Redesigning an antibody Fv against a bacterial MmcQ/YjbR family protein

The starting design was an antibody Fv that sat against a largely helical, acidic face of its target, a putative bacterial DNA-binding protein of the MmcQ/YjbR family. All structures and binding outcomes described here were predicted by computer, not measured.

Target sequence: MDGPEIQAAAMATARELPDVAHEFPFGPEHDVFKVVGRVFLMATEATGEPIITLKCDPDDSHELRRELPSITPGYHVNKKHWISVAAGPGLTPDLVHELVVDSYLLVVEGLARARRPVLPDHLRRLT

Starting design: VH: QVQLVESGAEVKKPGSSVKVSCKASGGPLLRFGISWVRQAPGRGLEWMGRFIFLNGATNYAQNFPGRVTITADKSTSTVYMELRSLTSDDTAVYYCARVRLSGVLDVWGQGTMVTVSS VL: AIRMTQSPSTLSASVGDRVTITCRASQTISNDLAWYQQKPGKAPKLLIYDASYLKSGVPSRFSGSGSGTEFTLTISSLQPDDFATYYCQQYLPGYPPTFGQGTRLEIK

HC and LC mark the antibody's heavy and light chains, each numbered sequentially. In CDR-H1, HC Arg31 formed salt bridges with target Asp60, Glu98 and Asp102, and the backbone of HC residues 29 to 31 hydrogen-bonded to target Glu98. In CDR-H3, HC Ser102 hydrogen-bonded to target Glu63. LC Asp32 and Asp50 paired with target Arg66, while LC Tyr49 and Ser56 hydrogen-bonded to target Asp59. Each trial applied swaps to the best design so far, called the parent sequence.

Trial 1. HC Ser102→Pro + LC Asp50→Gly scored far below the parent sequence. HC Ser102 had bonded to target Glu63 through both backbone and side chain, and LC Asp50, in CDR-L2, had engaged target His62 and Arg66. Proline has neither a hydroxyl nor a backbone NH, and glycine has no charge, which may explain why the variant could not be placed reliably on the target.

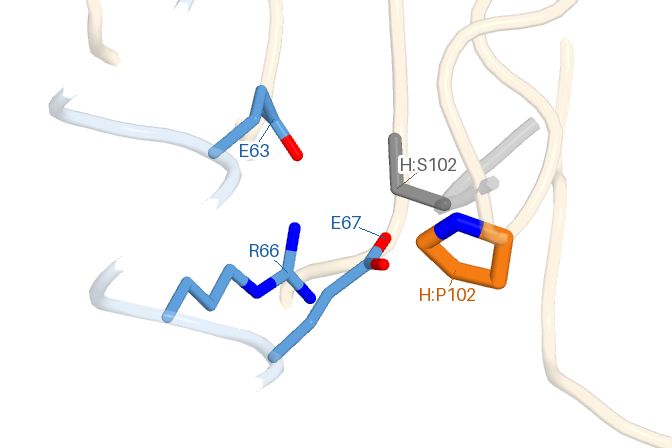
HC Ser102→Pro is shown with the old side chain in gray, the new one in orange, and target Glu63, Arg66 and Glu67 in blue. Here and below, any dashes link polar atoms that lie close in one sampled model; the discussion ignores those that don't recur across predictions.

Trial 2. For HC Leu30→Phe + HC Ser102→Gly + LC Asp50→Ser + LC Lys55→Asn, the predicted effect was strongly negative. HC Leu30 had rested against target Asp94, whereas LC Lys55 had only grazed target Asp59. No dependable binding mode emerged. Removing the partners of target Glu63 and Arg66 was again a plausible cause, although the bulkier ring at HC position 30 could have contributed.

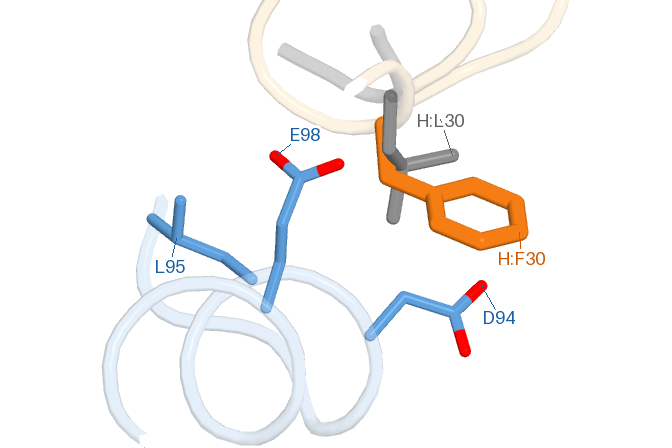
HC Leu30→Phe is shown beside target Asp94, Leu95 and Glu98.

Trial 3. HC Leu30→Asp + LC Tyr53→Trp scored below the parent sequence, and the variant's position on the target was uncertain. In the old arrangement, an aspartate at HC position 30 would have lain near target Asp94 and Glu98, inviting repulsion. LC Tyr53 had leaned on target His62, and the effect of enlarging its ring could not be judged separately.

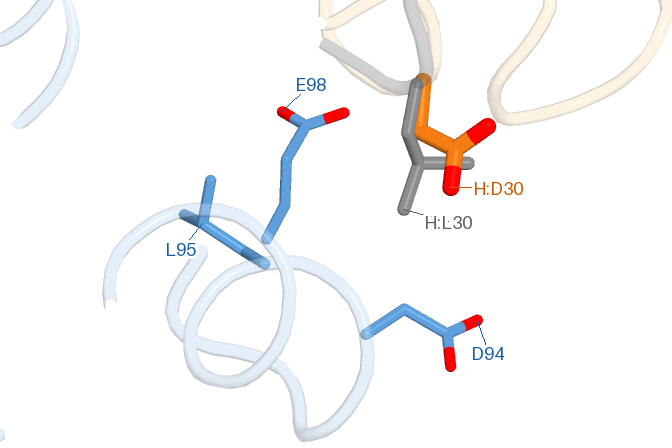
HC Leu30→Asp appears with target Asp94, Leu95 and Glu98.

Trial 4. HC Gly27→Ala + LC Asp32→Asn + LC Tyr53→Lys + LC Leu54→Trp had a large negative predicted effect. HC Gly27 had shared a backbone hydrogen bond with target Leu126, LC Tyr53 had met target His62, and LC Leu54 had just reached target Asp59. Neutralizing LC Asp32 in CDR-L1 removed a charged partner of target Arg66, but without a trustworthy model of the complex the cause stayed open.

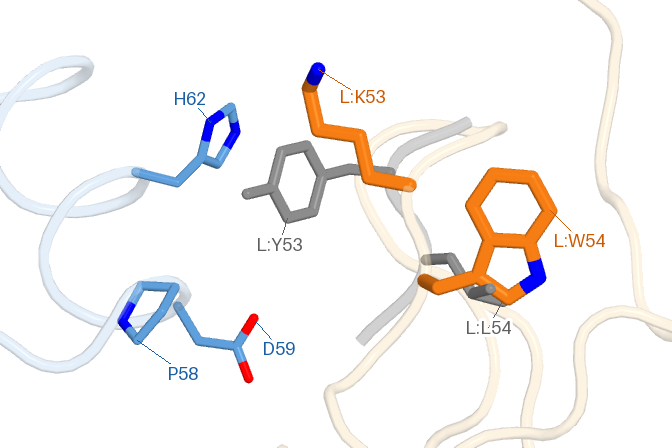
LC Tyr53→Lys + LC Leu54→Trp are drawn with target Pro58, Asp59 and His62.

Trial 5. With HC Leu30→Pro + HC Arg100→Pro, the design scored far below the parent sequence. The backbone of HC Leu30 had hydrogen-bonded to target Glu98, and HC Arg100 had lain against target Glu63. Proline cannot donate such a bond and restricts loop shape, so both CDR-H1 and CDR-H3 may have been disturbed. The prediction found no convincing placement.

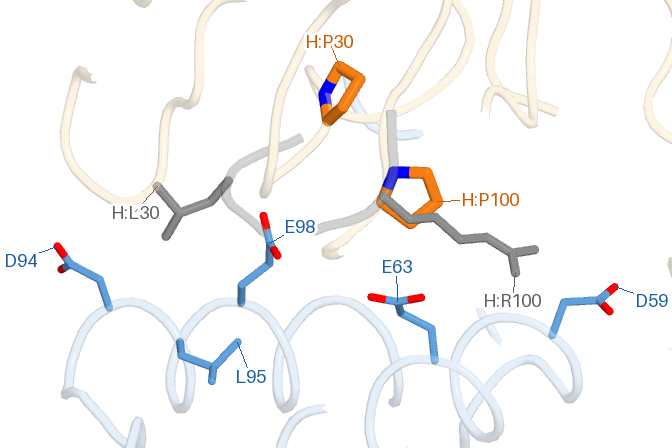
HC Leu30→Pro + HC Arg100→Pro are laid onto the earlier design's pose, with target Glu63, Asp94 and Glu98.

Trial 6. HC Pro28→Leu + LC Tyr53→Arg scored above the parent sequence. HC Leu28 kept proline's contacts with target Glu98 and Asp102 and also reached Asp60 and Leu99, while LC Arg53 still rested on target His62. The antibody shifted: HC Leu30 met target Leu95, HC Arg98 replaced HC Arg31 as the partner of target Asp60, and HC Gly26 lost its bond to target Arg125. Fuller hydrophobic packing was a plausible source of the gain, though neither swap was tested alone. Both were carried forward.

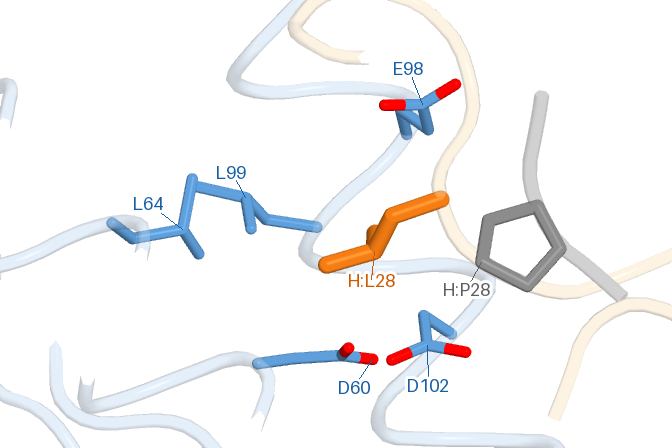
HC Pro28→Leu is shown among target Asp60, Leu64, Glu98, Leu99 and Asp102.

Trial 7. The predicted effect of HC Leu28→Glu + HC Leu29→Lys + HC Arg31→Tyr + LC Asp50→Asn was strongly negative. In a shifted pose, HC Lys29 and Tyr31 both bonded to target Asp102. However, HC Glu28 kept almost none of leucine's packing, HC position 31 lost its salt bridge to target Glu67, and LC Asn50 released target Arg66, which paired with LC Asp32 instead. The new polar contacts apparently could not offset these losses.

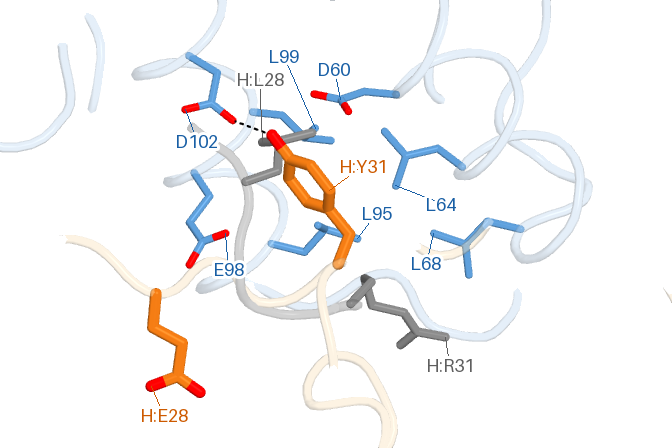
HC Arg31→Tyr + HC Leu28→Glu appear with target Asp60, Leu64, Leu95, Glu98 and Asp102.

Trial 8. HC Arg31→Phe + HC Ile52→Asn scored below the parent sequence. Phenylalanine lay against target Leu64, Glu67 and Leu68, as arginine had, but could not form the salt bridge with Glu67. HC Leu30 also slipped off target Leu95. HC position 52, in CDR-H2, had no lasting target contact before or after, so any effect of that swap was presumably indirect.

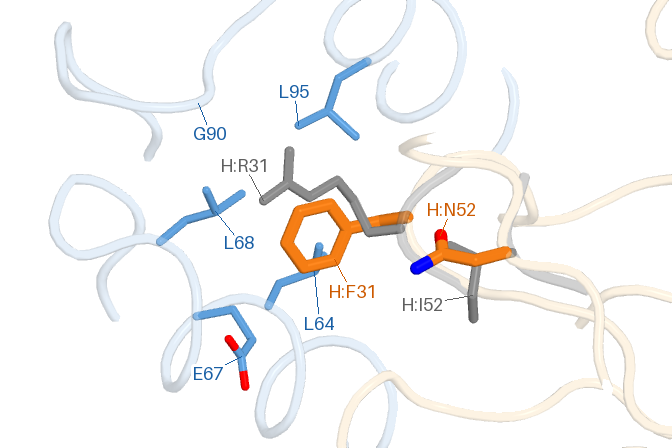
HC Arg31→Phe + HC Ile52→Asn are drawn with target Leu64, Glu67, Leu68 and Leu95.

Trial 9. HC Leu28→Phe + HC Leu30→Pro + HC Leu101→Phe + LC Leu54→Ala had a large negative predicted effect and yielded no reliable complex. HC Leu101 and LC Leu54 had made only marginal contact, whereas HC Leu28 and Leu30 had packed against target Leu99 and Leu95, respectively. The CDR-H1 swaps were therefore the likelier causes, with proline again unable to donate a backbone bond to target Glu98.

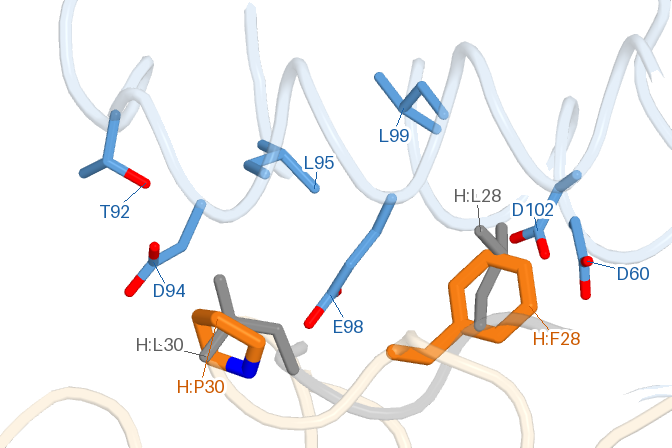
HC Leu28→Phe + HC Leu30→Pro are shown near target Asp94, Leu95, Glu98 and Leu99.

Trial 10. The variant with HC Leu28→Val + HC Arg31→Lys + LC Leu54→Gln + LC Ser56→Trp scored far below the parent sequence. Its binding mode was unresolved, leaving only the old contacts as a guide. Lysine kept the charge that had paired with target Glu67, but valine shortened a well-packed side chain, and tryptophan removed a hydroxyl that had bonded to target Asp59. Either loss could have mattered.

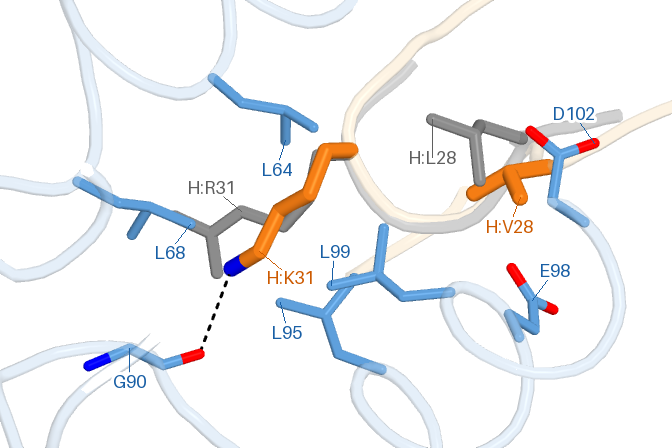
HC Arg31→Lys + HC Leu28→Val appear with target Leu64, Leu68, Leu95, Glu98 and Leu99.

Trial 11. For LC Tyr49→Phe + LC Asp50→Pro, the predicted effect was strongly negative. Framework residue LC Tyr49 had hydrogen-bonded to target Asp59, and LC Asp50 had paired with target Arg66. Their replacements merely brushed target Asp59. The antibody moved, separating HC Leu28 from target Leu99 and HC Arg98 from target Asp60, which suggested that the light chain's polar contacts helped position the heavy chain too.

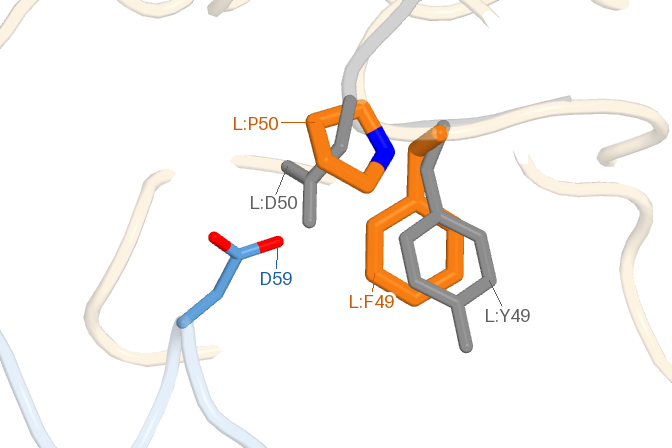
LC Tyr49→Phe + LC Asp50→Pro are shown with target Asp59, the old binder laid onto the new pose.

Trial 12. HC Gly26→Asn + HC Phe32→Tyr scored below the parent sequence. Both positions had made little or no contact, and both gained some: HC Asn26 rested on target Leu126, and HC Tyr32 hydrogen-bonded to target Asp60. Yet the pose changed, and HC Leu28 came away from target Asp60, Glu98 and Leu99. The lost packing probably outweighed the local gains.

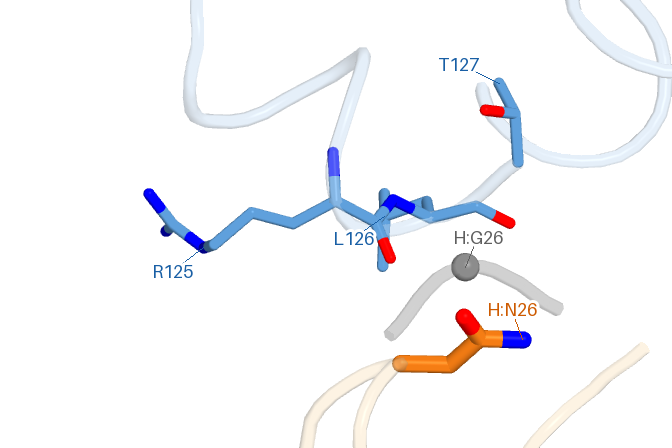
HC Gly26→Asn is drawn beside target Arg125, Leu126 and Thr127.

Trial 13. The predicted effect of HC Arg31→Phe + HC Arg100→Gly was positive. HC position 31 gave up its salt bridge to target Glu67, and the ring settled among target Leu64, Leu68, Leu95 and Leu99. HC Gly100 scarcely reached target Glu63, where arginine had packed, while HC Ser102 gained hydrogen bonds to target Glu63 and Arg66. Because the same phenylalanine had accompanied a loss in trial 8, the companion swap evidently mattered. Glycine may have freed room in CDR-H3, or keeping HC Ile52 may have helped. This variant became the parent sequence.

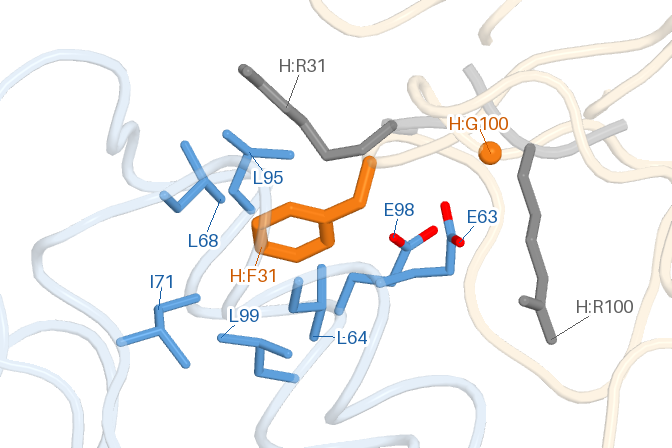
HC Arg31→Phe + HC Arg100→Gly appear with target Glu63, Leu64, Leu68, Leu95 and Leu99.

Trial 14. HC Gly26→Ser + HC Thr58→Ile + HC Val99→Asn + HC Leu105→Ile scored above the parent sequence. Where glycine had only skimmed target Asp102, HC Ser26 bonded to the backbone of target His122 and, through its own backbone, to target Arg125. HC Gln1 gained a hydrogen bond to target Asp60, while HC Ser102 lost one to target Arg66. The other swapped positions had no persistent target contact, making serine the most direct explanation, although effects on loop shape remained possible. All four swaps were kept.

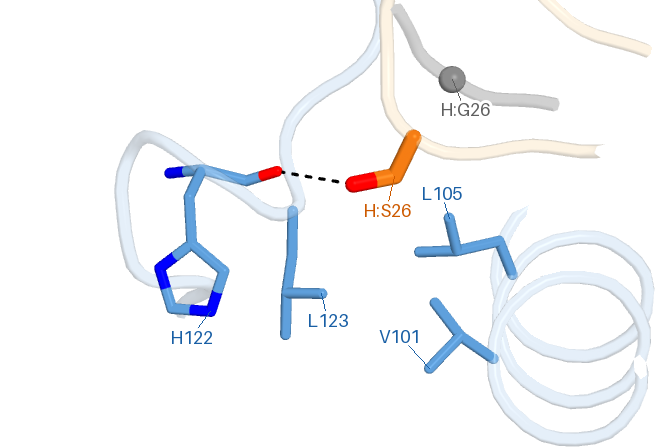
HC Gly26→Ser is shown with target Val101, Leu105, His122 and Leu123.

Trial 15. HC Gly27→Glu + LC Asp50→Glu had a large negative predicted effect. HC Glu27 replaced glycine's faint contacts with packing against target Val101, Asp102 and Leu105 and a salt bridge to Arg125. LC Glu50 retained the bridge to target Arg66 and added a bond to His62. HC Gln1 lost its hold on target Asp57, Asp60 and Arg125, but the contacts did not explain so large a decline.

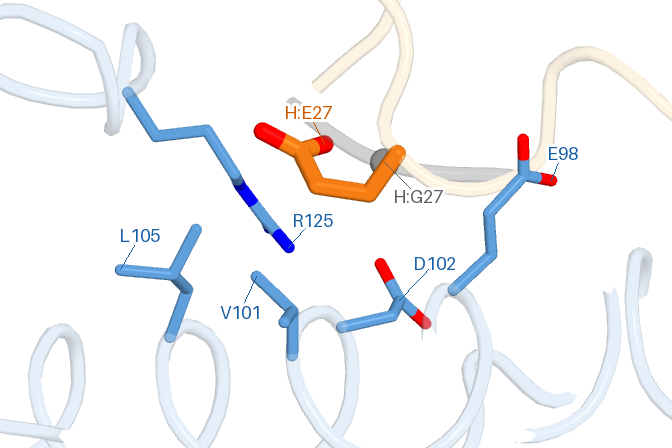
HC Gly27→Glu is drawn with target Val101, Asp102, Leu105 and Arg125.

Trial 16. With HC Arg98→Gly + LC Asp50→Ser, the design scored far below the parent sequence. The swaps removed the side chains that had formed salt bridges with target Asp60 and Arg66, respectively. No credible complex was predicted, plausibly because each chain had lost a charged anchor.

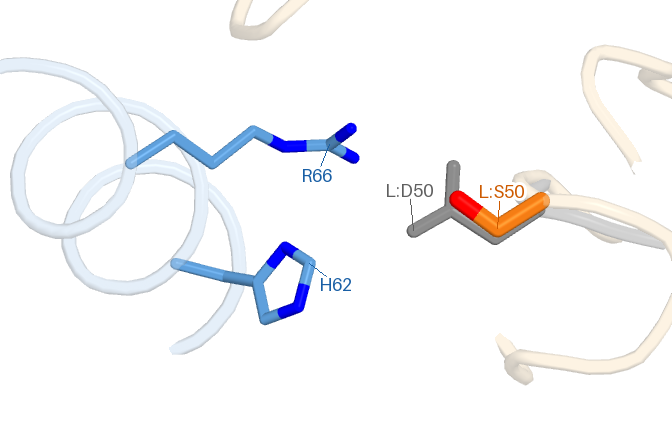
LC Asp50→Ser is laid onto the earlier design's pose, beside target His62 and Arg66.

The best design was that of trial 14, which scored far above the start in predicted binding. It carried HC Gly26→Ser + HC Pro28→Leu + HC Arg31→Phe + HC Thr58→Ile + HC Val99→Asn + HC Arg100→Gly + HC Leu105→Ile + LC Tyr53→Arg.

Final design: VH: QVQLVESGAEVKKPGSSVKVSCKASSGLLLFFGISWVRQAPGRGLEWMGRFIFLNGAINYAQNFPGRVTITADKSTSTVYMELRSLTSDDTAVYYCARNGLSGVIDVWGQGTMVTVSS VL: AIRMTQSPSTLSASVGDRVTITCRASQTISNDLAWYQQKPGKAPKLLIYDASRLKSGVPSRFSGSGSGTEFTLTISSLQPDDFATYYCQQYLPGYPPTFGQGTRLEIK

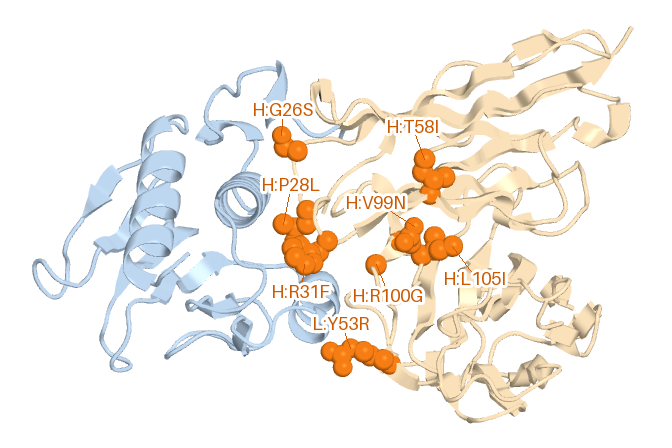
The whole final complex is shown with the target in pale blue, the binder in pale orange, and side chains that differ from the start as orange spheres.

Although this face of the target was acidic, the predictions favored a hydrophobic CDR-H1 that reached the leucines among its charges: HC Leu28 against target Leu99, HC Leu30 against target Leu95, and HC Phe31, in the company of HC Gly100, against target Leu68 and Leu95. They also favored backbone donors at HC positions 29 and 30 for target Glu98, and small hydroxyl side chains at HC positions 26 and 102 for target His122 and Glu63. Around these, the preferred designs kept HC Arg98 opposite target Asp60, LC Asp50 opposite target Arg66, and LC Tyr49 and Ser56 bonded to target Asp59.

The predictions disfavored acidic residues in CDR-H1, new prolines at contact positions, and added contacts that came at the cost of HC Leu28 packing. Since swaps always came in groups, these position-by-position preferences were inferences. The most repeated warning was against replacing LC Asp50: every variant that did so, even with glutamate, scored far below its parent sequence.